The target is an S1 motif domain-containing protein from a Planctomycetaceae bacterium.

Here is its sequence: MLGTLGQPREDISEHAPRLERTQIDPEKIGLLIGPGGKTIRAIQDETGTQIDIQEDGGTATVTVASKDGTAAEAALARIEALTEDVKVGRVYSGTVSSVKDFGVFVEIAPGKDGLCHISELADGFVKSVADVCSVGDKMDVKVIAVDDQNRVKLSRRAVLAEAGGGEGGGDGGEADGAGGTDDGGGEGGQE

And here is our starting binder: SNFSREERRRIRRLLRKFEKELREIVDDPEEAERIARELEREARNMTYREVVREYIRILKSLIR

A model of the two together, with the target as the first chain:
Amino acid sequence: MLGTLGQPREDISEHAPRLERTQIDPEKIGLLIGPGGKTIRAIQDETGTQIDIQEDGGTATVTVASKDGTAAEAALARIEALTEDVKVGRVYSGTVSSVKDFGVFVEIAPGKDGLCHISELADGFVKSVADVCSVGDKMDVKVIAVDDQNRVKLSRRAVLAEAGGGEGGGDGGEADGAGGTDDGGGEGGQE
Amino acid sequence: SNFSREERRRIRRLLRKFEKELREIVDDPEEAERIARELEREARNMTYREVVREYIRILKSLIR
């Protein structure tokens, strides 16, 4: 009787199994599987999801299934992080992992962090790193360099400039004759 | 089967990668080698897609 009225069809997406898909290069399947299958099982266990891999059109389609769309999206993000390299110029939503006098380390992917120098932390002068952020804070940062040792250089200022770029024109007085105003003292840090 | 030269090169590269991965996934190096050689032999008559499909099938059976 009551079951025939008011079926929440609009809400079915919350009750329906969630499937998230991505495609990876077949050469990267082993990265997802890991030794003895440990990597894929860790993702499944930690997110409460099921992960399936199928051939599709010459690629490997990875399907993540769960009852909870948040869990499926989290697992998918981990899979993509394992199979993608950090890219210069890309903006990441990261989490502050440690705070130092000279800047912050920000985790942009599992097992991957970068340094956002104090000079790159905000759109203007920053007196103290601790005044801007704390461990555990989320921040959007742009990768400005990756060196041969996989050390990632990050800029929050670049992200803030992009957000206001249509108004400021991207020329907010940076770089013009600014040499030596920083406490860097002869550091060879080019871009 | 008669595949393009480029596809056969892609298959050979893929099989080399799969052999390395099998050696990491499978504890017994002789079993890993046996699986890799069997797949290589079968792949002579497979398209690139069929090779990928077969490898995925093998991996699923190994990690269960």
């Amino acid at each position: 009787m009551l079951g025939t009225l008011g079926q929440p069809r609009e809400d079915i997406s919350e009750h329906a199994p969630r499937l998230e898909r991505t495609q990876i290069d077949p050469e990267k399947i082993g990265l997802l599987i890991g030794p003895g299958g440990k990597t894929i099982r860790a993702i499944q266990d930690e997110t409460g999801t099921q992960i399936d891999i199928q051939e599709d059109g010459g690629t490997a389609t990875v399907t993540v299934a769960s009852k909870d769309g948040t869990a499926a999206e989290a697992a998918l993000a981990r899979i993509e992080a394992l199979t993608e390299d950090v890219k210069v110029g890309r903006v990441y939503s990261g989490t502050v992992s440690s705070v130092k006098d000279f800047g912050v380390f920000v985790e942009i992917a599992p097992g991957k962090d970068g340094l956002c120098h104090i000079s790159e932390l905000a759109d203007g002068f920053v007196k103290s790193v601790a005044d801007v952020c704390s461990v555990g804070d989320k921040m959007d940062v742009k990768v400005i360099a990756v060196d041969d040792q996989n050390r990632v250089k990050l800029s929050r200022r670049a992200v803030l400039a992009e957000a206001g770029g249509g108004e400021g024109g991207g020329d907010g007085g940076e770089a013009d004759g600014a040499g030596g105003t920083d406490d860097g003292g002869g550091e060879g840090g080019q871009e | 089967s008669n595949f393009s030269r480029e596809e056969r090169r892609r298959i050979r590269r893929l099989l080399r990668k799969f052999e390395k991965e099998l050696r990491e996934i499978v504890d017994d190096p002789e079993e890993a080698e046996r699986i890799a050689r069997e797949l290589e032999r079968e792949a002579r008559n497979m398209t690139y897609r069929e090779v990928v499909r077969e490898y995925i099938r093998i991996l699923k059976s190994l990690i269960r």

All the structures and binding effects we discuss are computed rather than measured.

We begin with I56V, under which predicted affinity for the target goes down sharply. In the starting design, I56 on the binder's third helix nestles against target I29, I53, Q54 and E55. With valine, one carbon smaller, the binder cannot be reliably placed, which suggests a snug original fit.

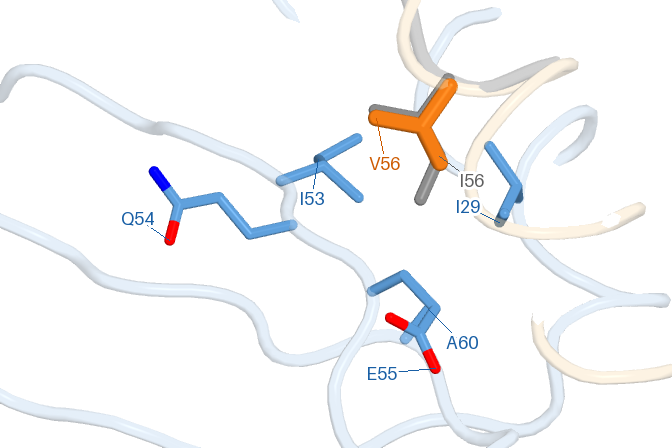
I56V beside target I29, I53, Q54 and E55, with the old side chain gray, the new one orange and target residues blue. The close-ups each come from a single predicted structure, whose polar contacts are dashed; the text goes by what most predictions agree on, which may be fewer bonds.

When you put R49V into the binder, predicted affinity falls steeply. R49, also on helix 3, lies against target E55 and G57 and forms a salt bridge with E55. Valine offers neither that reach nor that charge, though without a dependable structure we cannot say which matters.

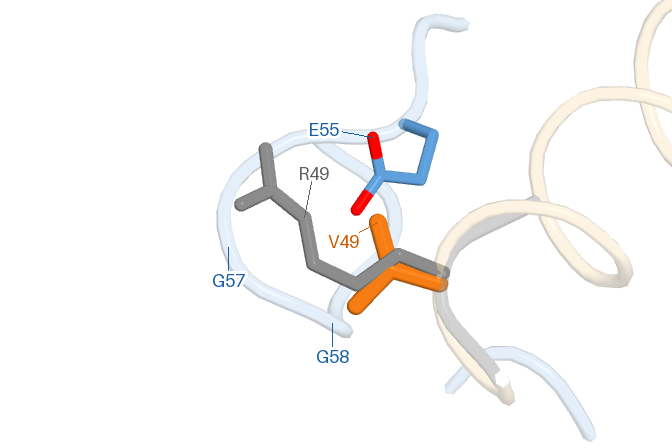
R49V, laid onto the earlier pose, near target E55, G57 and G58.

Should L59F and K60R be adopted, the target is expected to be held far more weakly. On helix 3, L59 touches target I33, while K60 pairs with target D52 and hydrogen-bonds to the backbone of I53. The variant finds no convincing placement, and we cannot divide the blame.

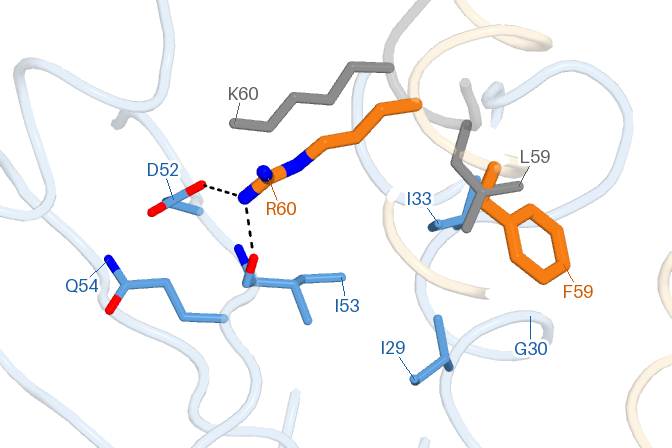
L59F and K60R with target I29, I33, D52 and I53.

The model's output for R53M is severely impaired binding. Methionine cannot make the salt bridge from this helix 3 arginine to target E55. But the new complex is too uncertain to show whether charge is the cause.

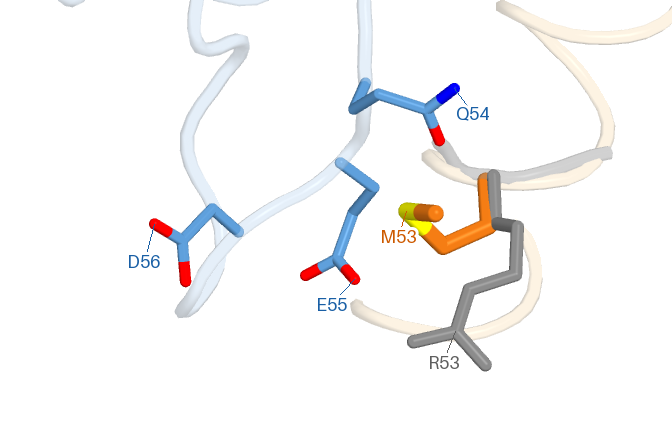
R53M, laid onto the earlier pose, near target Q54, E55 and D56.

E21Q strengthens predicted binding. On helix 1, the glutamate hydrogen-bonds to the backbone of target G30; glutamine bonds to the backbones of both G30 and E27. Its neutral amide can donate hydrogen bonds and probably sits more comfortably near acidic E27. Binder I25 also gains a backbone bond to target G36. This becomes our incumbent, the best design so far and the basis for further replacements.

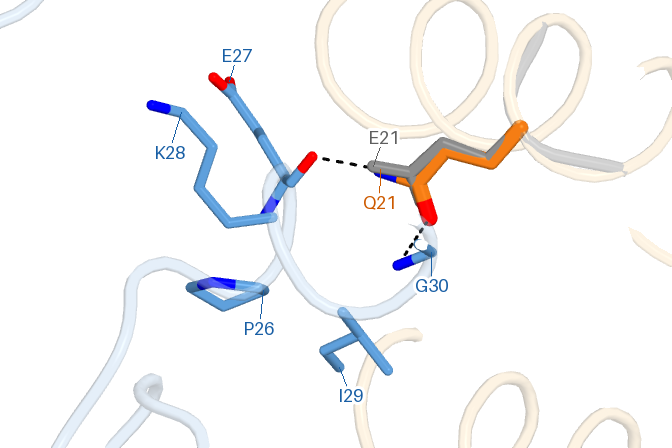
E21Q, with the old binder laid onto the new pose, beside target P26 through G30.

Under L59Y, modelled affinity goes down. Leucine touches target I29, while tyrosine reaches G30 and I33 too. Elsewhere, binder K17 cedes its salt bridge with target E27 to binder R13, and other contacts shift, so the ring may disturb how the helices sit.

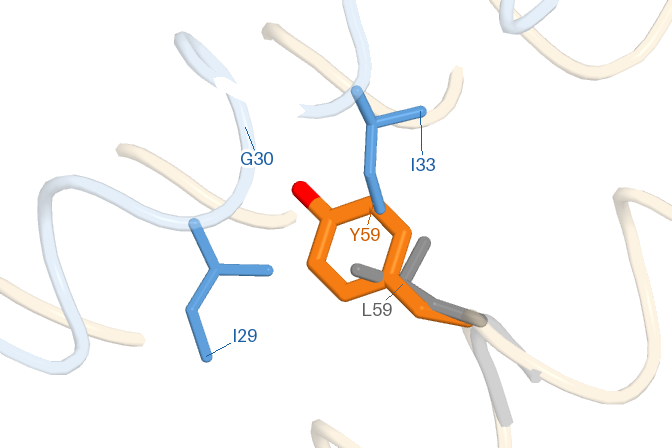
L59Y against target I29, G30 and I33.

When you put R49K and L59F into the binder, computed affinity falls. Lysine keeps the charge and the contact with target G57 but loses E55. Phenylalanine adds target I33 to I29, yet the backbone bond to target G36 disappears. Either replacement could be responsible.

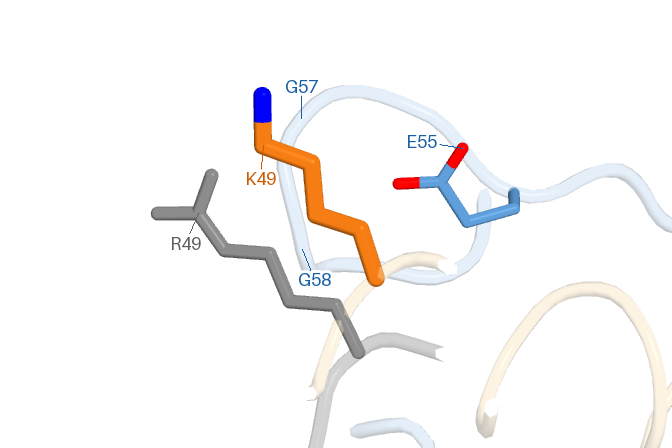
R49K near target E55, G57 and G58.

Should we adopt Q21K and L59W, the predicted hold on the target will be weaker. Lysine still touches target G30 but gives up glutamine's backbone hydrogen bonds, while tryptophan spreads over target I29, G30 and I33. Binder I25 loses its links to target I33 and G36. Lost bonds and added bulk are both plausible causes.

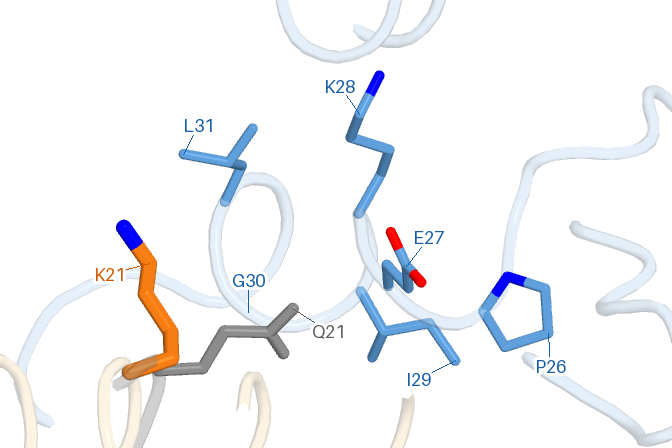
Q21K beside target P26 through L31.

For I56M, the model reports greatly impaired binding. Isoleucine's seat among target I29, I53, Q54 and E55 gives way to no trustworthy arrangement. Methionine and valine are both hydrophobic, so this site apparently selects for shape as well.

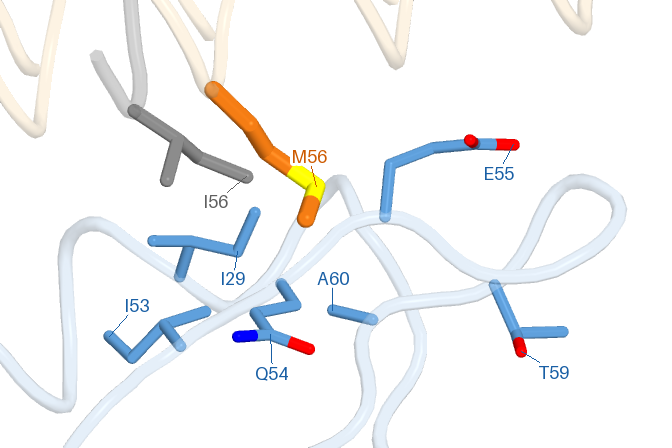
I56M among target I29, I53, Q54, E55 and A60.

K60V greatly weakens predicted binding. Lysine supplies a salt bridge to target D52 and a hydrogen bond to the backbone of I53; valine only grazes I53. A short, nonpolar side chain can make neither bond, which probably explains the loss.

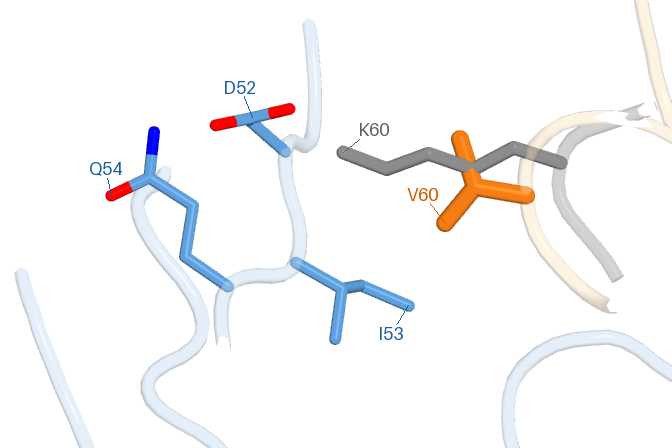
K60V near target D52, I53 and Q54.

Under E24Y, predicted affinity goes up. This helix 1 glutamate hardly reaches target P35, whereas tyrosine lies across G30, G34 and P35. Glycines leave the backbone exposed and proline offers a nonpolar ring, a surface likely to suit an aromatic side chain. Binder Q21 also adds hydrogen bonds to the backbones of target P26 and I29. The incumbent now carries E21Q and E24Y.

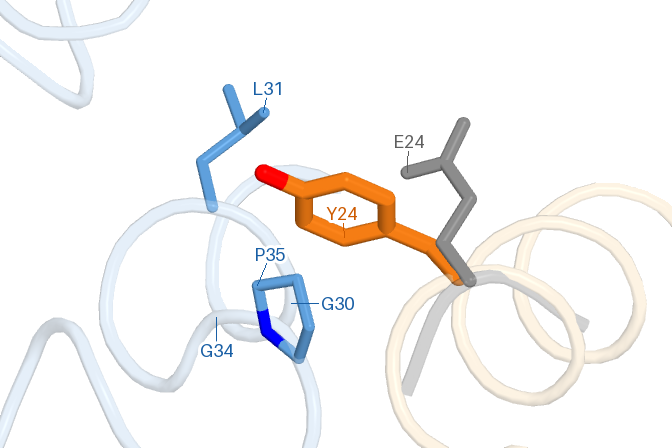
E24Y, with the old binder laid onto the new pose, beside target G30, L31, G34 and P35.

When you introduce E30R and L59F, modelled affinity falls a long way. Binder position 30, on helix 2, makes no lasting target contact with either side chain. Position 59 touches target I29 and I33 before and after, so the contacts leave this drop unexplained.

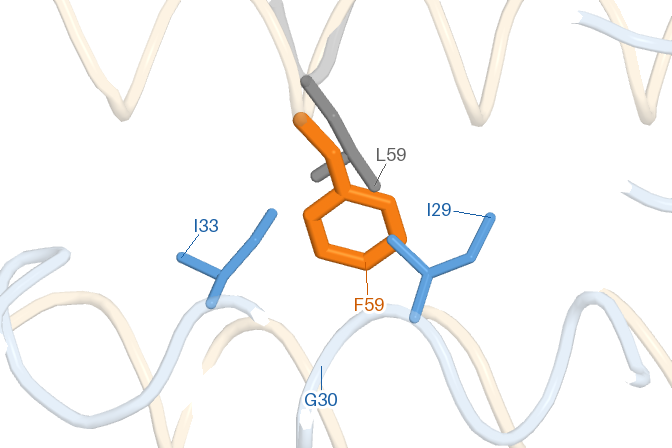
L59F with target I29, G30 and I33.

Should L59F be adopted alone, the target is predicted to be held much more weakly. So this replacement is enough to do harm without E30R. The ring retains target I29 and I33, but binder K17 loses its salt bridge to target E27, and binder Q21 its bond to target P26. Perhaps the extra bulk nudges helix 1.

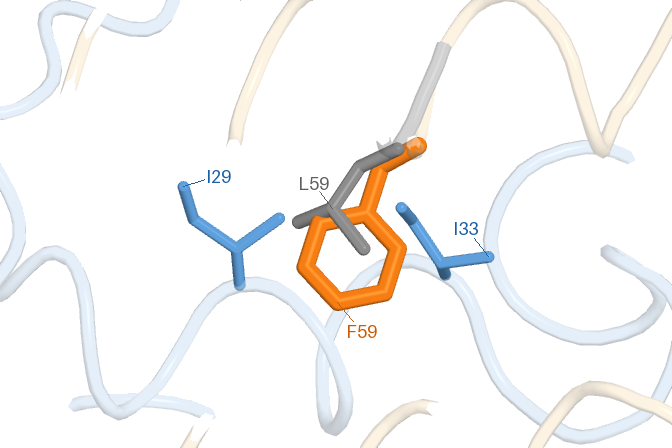
L59F against target I29 and I33.

The model's verdict on R13T with R53F is essentially unaltered binding. On helix 1, threonine drops a contact with target E191. Phenylalanine still rests on target E55 without a salt bridge, suggesting that charge at binder position 53 is dispensable here. We keep the incumbent.

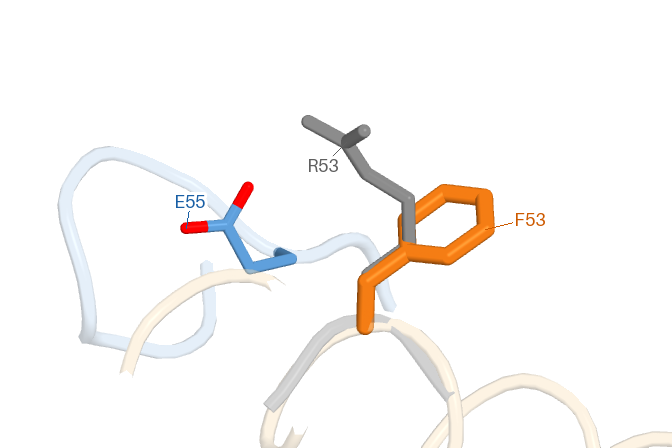
R53F beside target E55.

N45T with Y55M strengthens predicted binding. Position 45, on binder helix 2, has no stable target contact before or after. On helix 3, Y55 only brushes target P26, while flexible methionine settles against it, although binder L59 loses target I33. Better packing on proline is a plausible explanation, but this round does not isolate it. Both replacements join the incumbent.

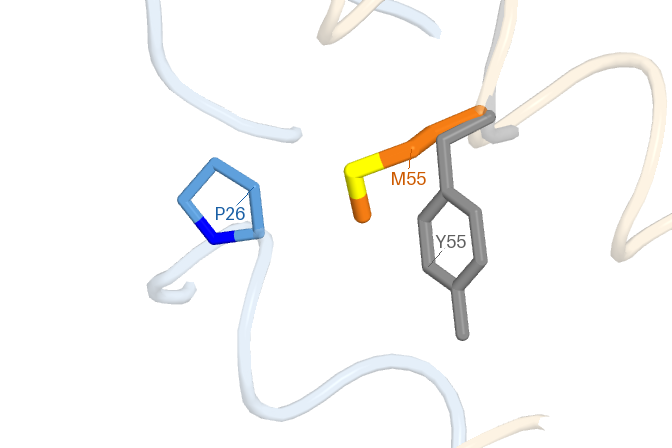
Y55M, with the old binder laid onto the new pose, beside target P26.

Under R13Y and V52A, computed affinity goes down. Tyrosine turns a marginal contact with target E27 into a hydrogen bond. But where V52 on helix 3 meets target P26 and E55, alanine merely skims E55. The lost packing may outweigh the new bond, though neither change is tested alone.

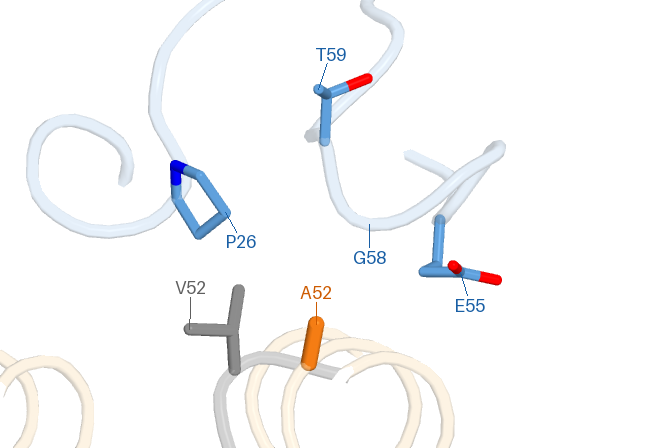
V52A near target P26, E55, G58 and T59.

When you put F3P and I25V into helix 1, predicted affinity roughly holds. Neither residue at position 3 steadily engages the target. Valine preserves isoleucine's contacts with target G30 and I33, along with the bond to G36, which uses only backbone atoms. The incumbent stays.

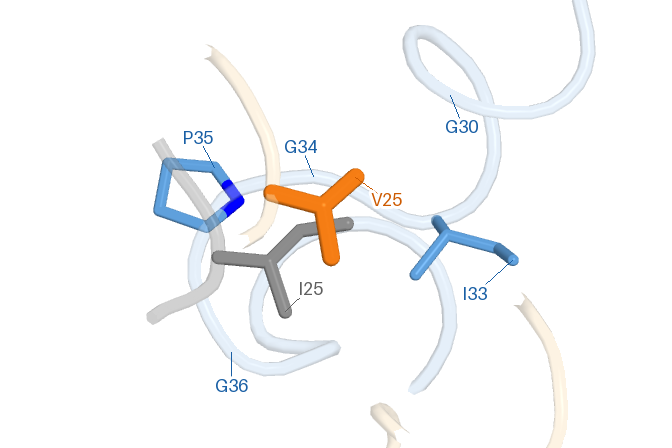
I25V beside target G30, I33 and G36.

Should Q21N and I56Y be adopted, the expected grip on the target will be far weaker. Asparagine shortens the side chain that bonds to the target's P26, E27, I29 and G30 backbone, and tyrosine brings a large ring to isoleucine's site by target I29 and I53. Either could disrupt the fit, and no reliable complex emerges to tell us which.

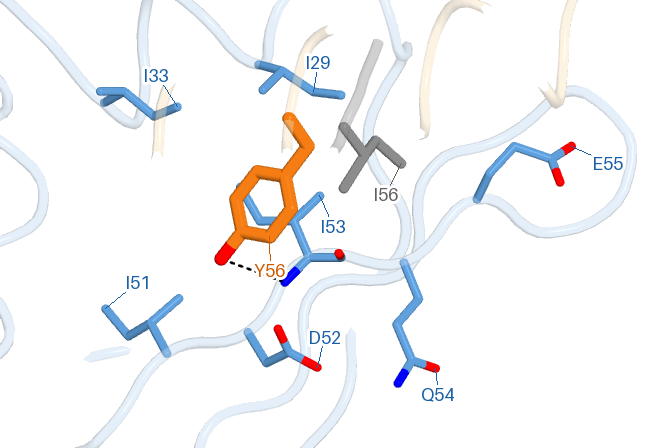
I56Y among target I29, I33, I53, Q54 and E55.

Our best design therefore carries E21Q, E24Y, N45T and Y55M. It is predicted to bind far better than the start, with a confidently modelled interface.

Here is its sequence: SNFSREERRRIRRLLRKFEKQLRYIVDDPEEAERIARELEREARTMTYREVVREMIRILKSLIR

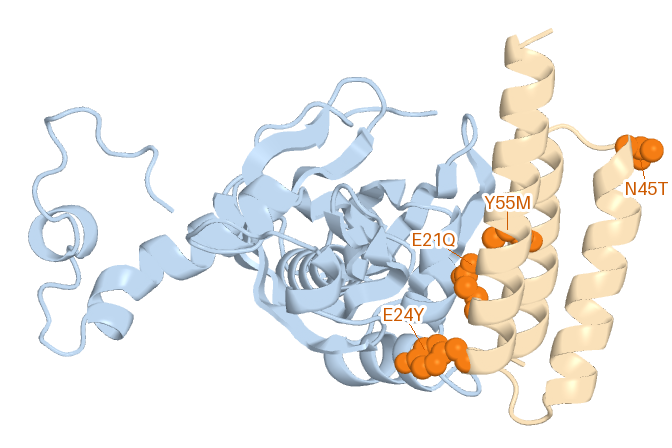
The final complex, with the target pale blue, the binder pale orange and side chains that differ from the start as orange spheres.

So what does this target want? On binder helix 1, the predictions favor glutamine at 21, bonding to the target backbone between P26 and G30, and tyrosine at 24, covering target G30, L31, G34 and P35. At binder position 25, either isoleucine or valine appears to serve.

On helix 3, they favor isoleucine at 56 against target I29 and I53, lysine at 60 for target D52, and arginine at 49 for target E55. Valine at 52 and methionine at 55 give nonpolar cover to target P26, though that evidence comes from paired replacements. Binder position 53 is less clear: methionine fares badly, yet phenylalanine is tolerated in a later design alongside R13T.

Finally, the predictions argue against reshaping binder I56, shortening 49 or 60 to valine, or trading leucine at 59 for an aromatic ring, even when that ring touches more of the target.